Interviewer: What is the starting design, and how does it sit on its target?

Designer: It is a 112-residue nanobody against a response regulatory domain-containing protein from Actinomycetes, and it has no reliably predicted position on that target. All structures and effects on binding here are computed estimates, not measurements.

Interviewer: The target sequence is: MEIMVLQFGRLRCLIVDDSPRFSDTARRLLERQGITVVGTASNTADAVRSAAELQPDVILVDVELGAESGFELAERLDEDAFPAAVILISTHAEQDLADLIAGSPAVGFVSKSELSSEAIRDLLGAGDGTEGEPVAPVSGPRGR

The starting nanobody, numbered sequentially rather than by an antibody scheme, is: EVQLVESGGGLVQAGGSLRLSCVASGIISGIYYMAWYRQPPGNERDWVATIVGRRTKYADSVKGRFTVSRDNAKNTLYLQMNSLEPEDTATYYCWDTLNRIWGQGTLVTVSS

Predicted structure:
Amino acid sequence: MEIMVLQFGRLRCLIVDDSPRFSDTARRLLERQGITVVGTASNTADAVRSAAELQPDVILVDVELGAESGFELAERLDEDAFPAAVILISTHAEQDLADLIAGSPAVGFVSKSELSSEAIRDLLGAGDGTEGEPVAPVSGPRGR
Amino acid sequence: EVQLVESGGGLVQAGGSLRLSCVASGIISGIYYMAWYRQPPGNERDWVATIVGRRTKYADSVKGRFTVSRDNAKNTLYLQMNSLEPEDTATYYCWDTLNRIWGQGTLVTVSS
Repeated sequence: MEIMVLQFGRLRCLIVDDSPRFSDTARRLLERQGITVVGTASNTADAVRSAAELQPDVILVDVELGAESGFELAERLDEDAFPAAVILISTHAEQDLADLIAGSPAVGFVSKSELSSEAIRDLLGAGDGTEGEPVAPVSGPRGR
Repeated sequence: EVQLVESGGGLVQAGGSLRLSCVASGIISGIYYMAWYRQPPGNERDWVATIVGRRTKYADSVKGRFTVSRDNAKNTLYLQMNSLEPEDTATYYCWDTLNRIWGQGTLVTVSS
């Protein structure tokens, strides 16, 4: 499949994480995979300002922002009526944070070790339960 | 390729209701991350509502009066607009965030 394609435009991403090393690494990874990182922020105040100024499509929010909480930032971004989707990220496994994630207005969660353009796009494009919702036996083989 | 076509606009009196539709064609994976924007005459395009997965968000000016919804079987996004006011007069645009495509717009005029 040749492409000259068609990238109908790239998703525009804001990264919110208090680690410059992680933010730099994530920017390089995501840009190589076709997502434009329009900026980074390291705390709540800067994140809110950058979201308004840069108008990203998606905001990656570390659940631990130094002394601040990324869950609280997700609430604030939702209340401030920004159009961007929020995805929570963490070094912790999703299972360890499941109750907090379920209560969050974020559209999903990605472990930092699994962060990728595909993971982001799956959360944004497949959020309607195509993951083999458990009406049928979830323990059956899932194939990929 | 994906194309978006809005319909349902028209002239309505204040207090009235309209339902806008946005049909996506050239379907690739459904309409999962979509938004409505509007451009009042002589003004910039403003965000109205977003749906992503099961989440919906609204601009403060329309919250409680407008509802965005999706029918995946028809690849159609809807905007139900109730209690319309003259300030809601605008061209309304559908936006597909994953493909970064605008629809052509549909005009809504709310008379006082």

Each step is compared with the baseline, the best design so far. Would leucine in place of Val52, in the binder's CDR2 loop, change predicted binding?

Designer: Yes, it weakens it. Leucine stays hydrophobic but is longer and branches farther from the backbone. Neither version docks convincingly, so no contact explains the loss.

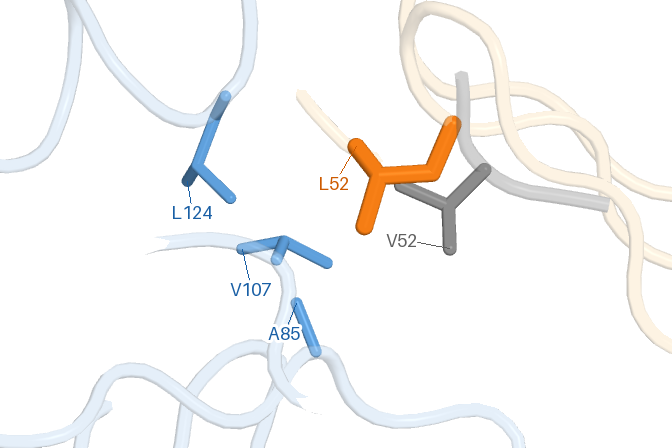
Leucine in place of Val52 near target Ala85, Val107 and Leu124, with the old side chain gray, the new one orange and target residues blue. Each close-up shows one of several predicted models, with close polar atoms joined by dashes; the discussion ignores those that don't recur across predictions.

Interviewer: Should isoleucine in place of Gly53, next door, count as a gain?

Designer: No, it is predicted to lose binding. A bulky, branched side chain could crowd or stiffen the loop, though the placement remains too uncertain to tell.

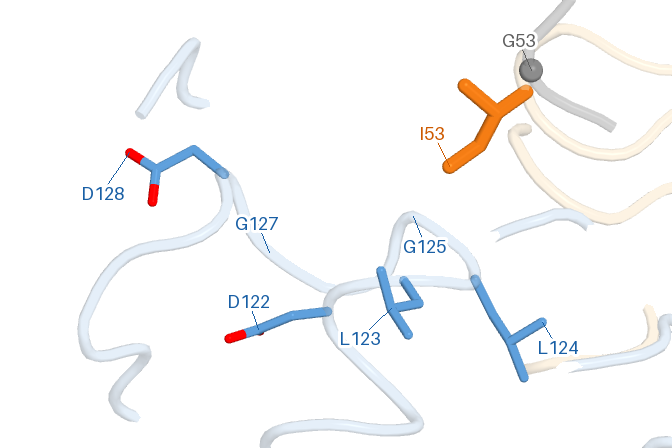
Isoleucine in place of Gly53, with target Leu123, Leu124 and Gly125.

Interviewer: How would you classify asparagine in place of Lys57, also in CDR2?

Designer: Affinity-reducing, by prediction. A long, positive side chain becomes short and neutral, and the binder still has no settled position.

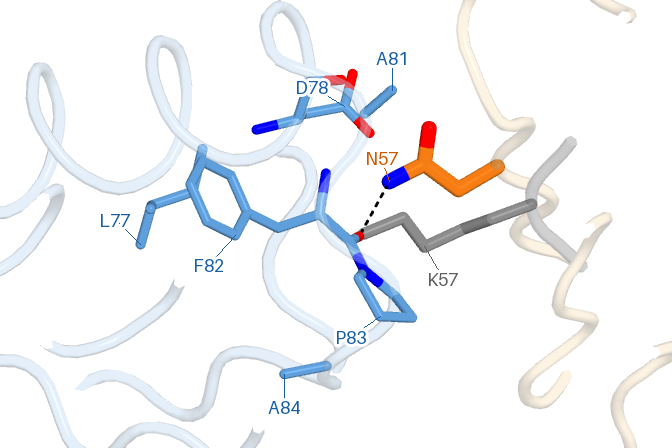
Asparagine in place of Lys57, with target Asp78, Phe82 and Ala84.

Interviewer: Would glutamate in place of Thr50, in the same loop, make a difference?

Designer: Yes, modelled binding is weaker. The mutation adds length and negative charge, but without a dependable pose I can't say which matters.

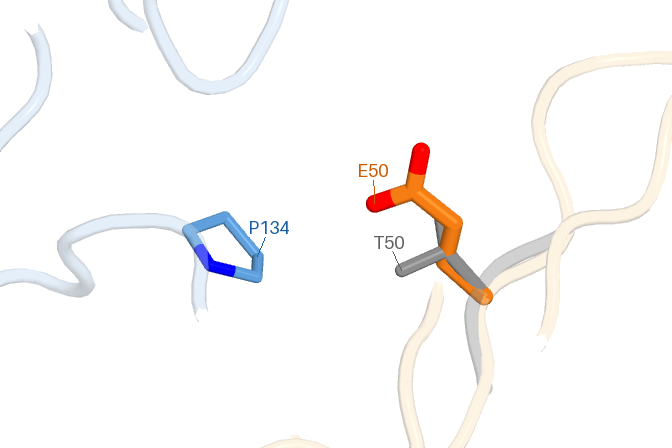
Glutamate in place of Thr50 near target Pro134, with the old binder laid onto the new pose.

Interviewer: Is serine in place of Thr97, in CDR3, a gain?

Designer: No, predicted binding is about the same. Serine keeps the hydroxyl and drops a methyl group, and the docking stays unresolved. The baseline keeps threonine.

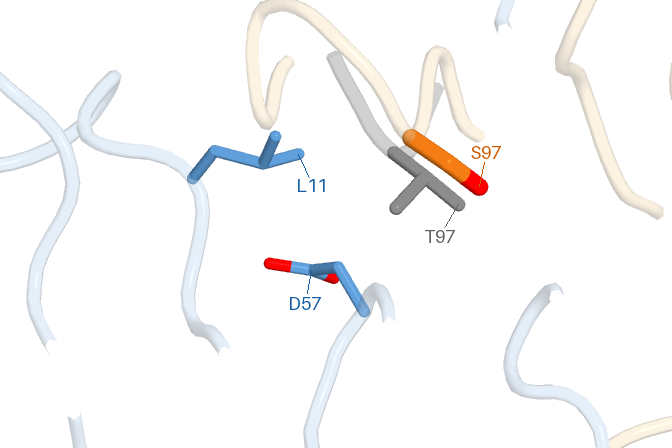
Serine in place of Thr97, with target Leu11 and Asp57.

Interviewer: And how does isoleucine in place of Thr97 classify?

Designer: As reducing predicted affinity. It keeps the branching but trades the hydroxyl for more hydrocarbon. Size or polarity may matter, though there are no trustworthy contacts to check.

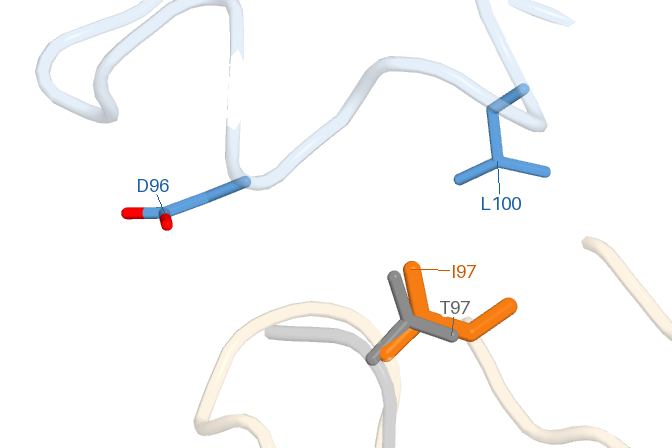
Isoleucine in place of Thr97 near target Asp96 and Leu100, with the old binder laid onto the new pose.

Interviewer: Would alanine in place of the binder's Lys57 alter binding?

Designer: Yes, it is expected to bind more weakly. Alanine removes the charge and most of the reach, and no clear pose emerges.

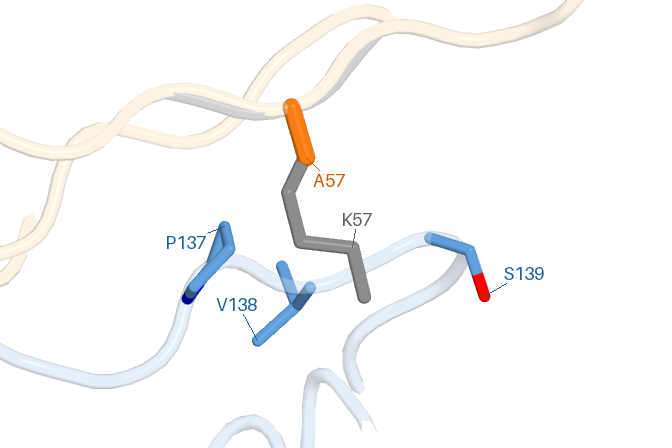
Alanine in place of Lys57 near target Pro137 and Val138, with the old binder laid onto the new pose.

Interviewer: Does glycine in place of Lys57 gain anything?

Designer: No, it loses predicted binding, again with uncertain docking. Asparagine, alanine and glycine all fall short, which suggests that lysine's length or charge is useful.

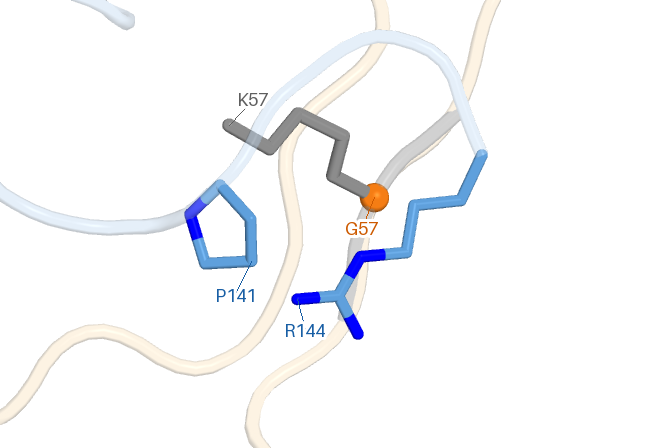
Glycine in place of Lys57 near target Pro141 and Arg144, with the old binder laid onto the new pose.

Interviewer: Where do you put asparagine in place of Thr97?

Designer: It is affinity-reducing in the model, with no firm placement. Asparagine is polar, so polarity alone seems insufficient. Only serine has matched threonine, hinting that a small hydroxyl-bearing side chain fits.

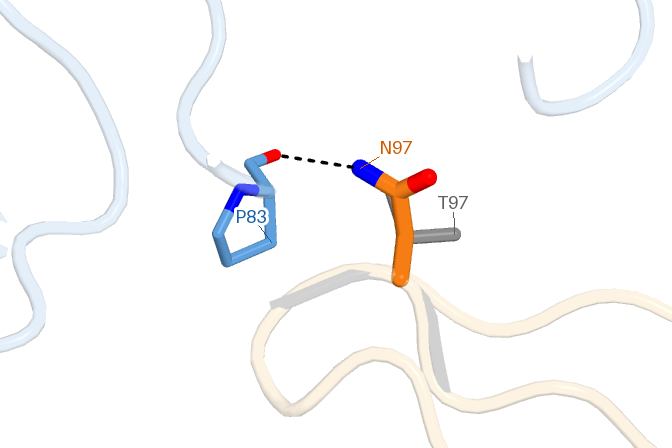
Asparagine in place of Thr97 near target Pro83, with the old binder laid onto the new pose.

Interviewer: Would threonine in place of Leu98, in CDR3, change binding?

Designer: Yes, it strengthens predicted binding and enters the baseline. The binder now takes a credible pose, with Thr98 just grazing target Leu11. So light a contact hardly explains the gain; perhaps the smaller, more polar residue lets the loop settle.

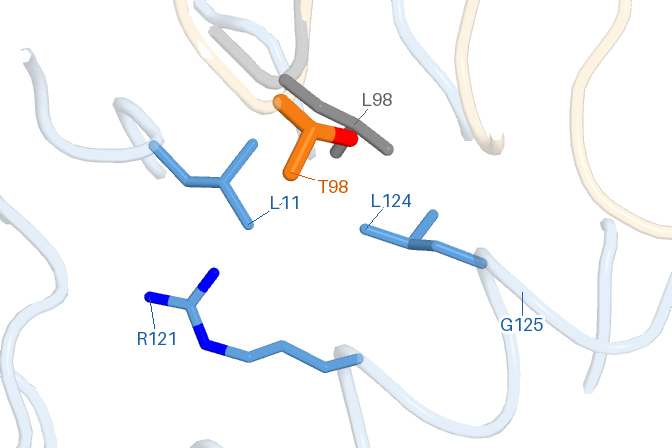
Threonine in place of Leu98, with target Leu11, Arg121 and Leu124.

Interviewer: Should serine in place of Thr50 be considered a gain?

Designer: No, computed binding falls. Both residues brush target Pro83, but the pose shifts. Threonine's methyl group may help support the binding surface, though the contacts don't show that.

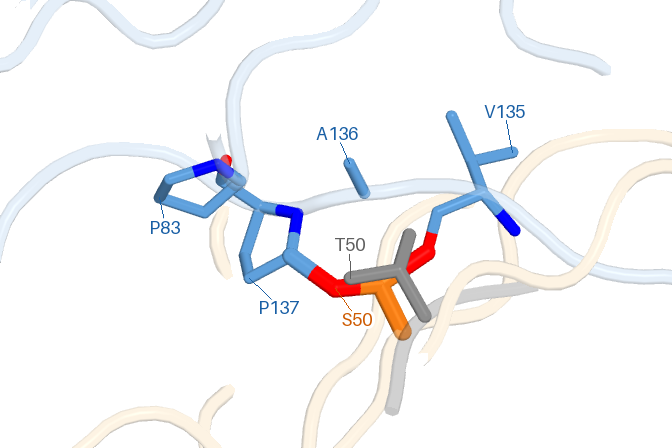
Serine in place of Thr50, with target Pro83, Val135 and Ala136.

Interviewer: How do you classify arginine in place of Ile28, in CDR1?

Designer: As lowering predicted affinity. Neither side chain holds a consistent contact with the target, yet the binder moves. Replacing a hydrophobic residue with a long, charged one may disturb the loop itself.

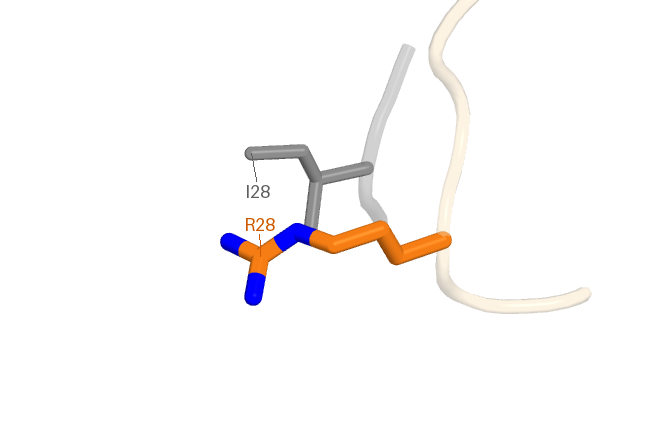
Arginine in place of Ile28, with the old binder laid onto the new pose and no target residue close enough to draw.

Interviewer: Would alanine in place of Gly53 bind any differently?

Designer: Yes, more strongly by prediction, so it joins the baseline. Both versions make a backbone-to-backbone hydrogen bond with target Leu124. The pose shifts, and binder Arg55 loses its packing against target Val107, so the contacts don't account for the gain. A methyl group may steady the loop where isoleucine was too bulky, although that mutation was made in an earlier baseline.

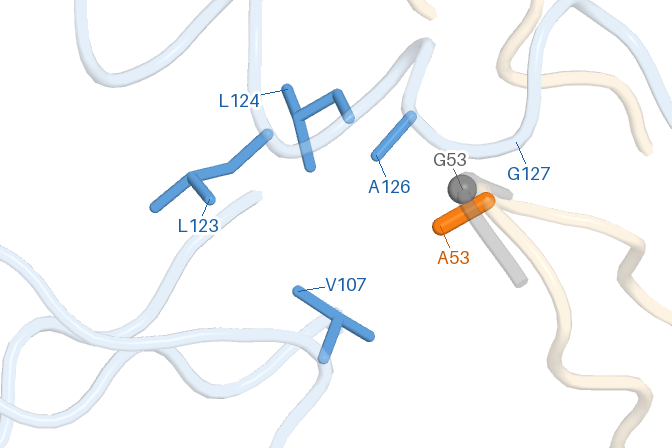
Alanine in place of Gly53, with target Val107, Leu123 and Leu124.

Interviewer: Is lysine in place of Gly30, in CDR1, a gain?

Designer: Yes, it gains predicted binding and is carried forward. Glycine had no stable contact, while lysine just reaches target Asp128, whose opposite charge could attract it. As the pose adjusts, binder Ile27 packs against target Phe8, and binder Arg55 hydrogen-bonds to the backbone of target Pro105. The benefit may therefore be largely indirect.

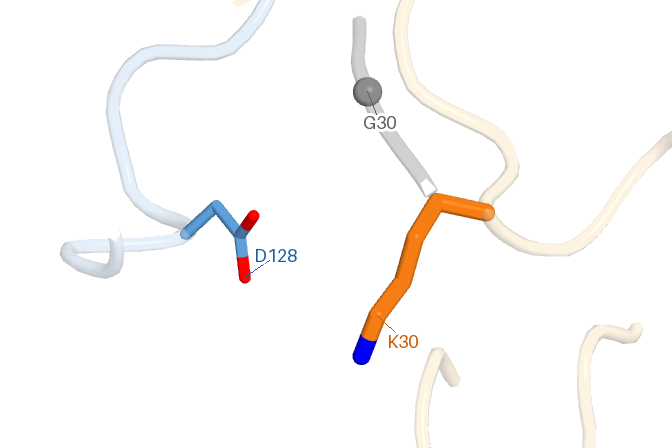
Lysine in place of Gly30 near target Asp128, with the old binder laid onto the new pose.

Interviewer: What class is aspartate in place of Tyr32, also in CDR1?

Designer: Affinity-enhancing in the model, and it becomes part of the baseline. Tyrosine lay against target Gly125 and Asp128, whereas aspartate keeps only Gly125. Binder Tyr33 also loses a hydrogen bond to the backbone of target Pro83. Those losses don't explain an improvement, but a shorter side chain might fit this edge more comfortably.

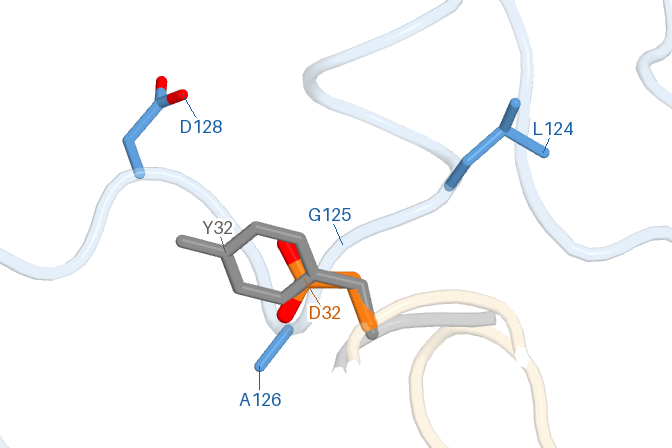
Aspartate in place of Tyr32, with target Gly125 and Asp128.

Interviewer: Would aspartate in place of Thr50 change binding?

Designer: Yes, predicted binding is far weaker. Threonine lightly touched target Pro83, but with aspartate the binder has no reliable pose at all. A carboxylate may be costly beside that nonpolar ring. Glutamate and even serine also did worse, so both threonine's shape and its neutrality may count.

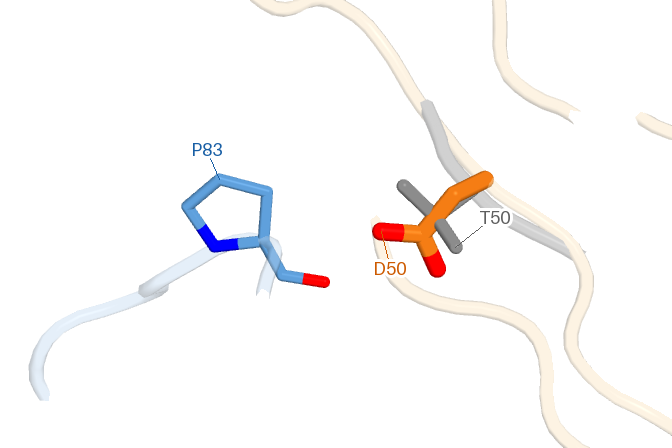
Aspartate in place of Thr50 near target Pro83, with the variant laid onto the earlier design's pose.

Interviewer: Which design comes out best overall?

Designer: The one carrying Lys30, Asp32, Ala53 and Thr98. Its predicted binding is far better than the starting design's, though the modelled interface is only moderately certain.

Its sequence is: EVQLVESGGGLVQAGGSLRLSCVASGIISKIDYMAWYRQPPGNERDWVATIVARRTKYADSVKGRFTVSRDNAKNTLYLQMNSLEPEDTATYYCWDTTNRIWGQGTLVTVSS

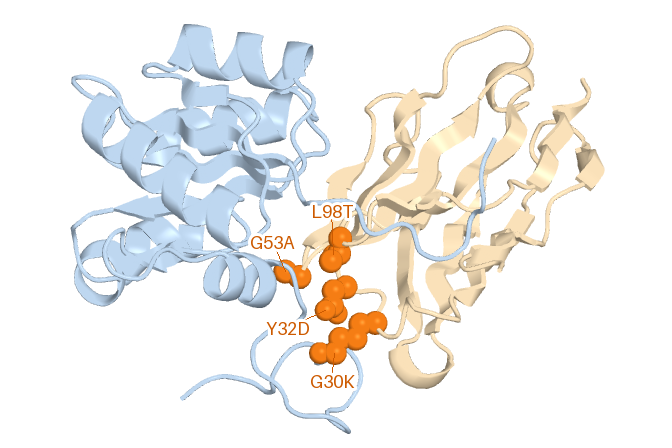
The final complex, with the target pale blue, the binder pale orange and the side chains that differ from the start as orange spheres.

Interviewer: So what does this target want from a binder?

Designer: The predictions favor hydrophobic packing combined with hydrogen bonds to the target's backbone. Aromatic or nonpolar side chains supply the packing: binder Tyr33 and Val52 against target Ala85 and Leu124, framework Trp47 against target Ala81 and Pro83, and binder Ile27 against target Phe8. Tyr33 also hydrogen-bonds to the backbone of target Asp57 and Ala85.

In CDR2, long, positive side chains reach the target's backbone: Arg54 at Ala126, Arg55 at Pro105, and Lys57 at Phe82 and Ala84. Binder Ala53 pairs its own backbone with that of target Leu124. In CDR3, Asn99 does the same with target Gly9, Thr97 rests against target Asp57, and Arg100 forms a salt bridge with that aspartate despite lying near the like-charged target Arg12. Most of these residues were never varied, so their roles are inferred from the modelled structure.

Among the binder positions that were varied, the predictions favor lysine at 30 and 57, aspartate at 32, threonine at 50 and 98, valine at 52, alanine at 53, and threonine or serine at 97. They argue against extra bulk at 52, a large branched residue at 53, isoleucine or asparagine at 97, a short neutral residue at 57, arginine at 28 and, most sharply, aspartate at 50.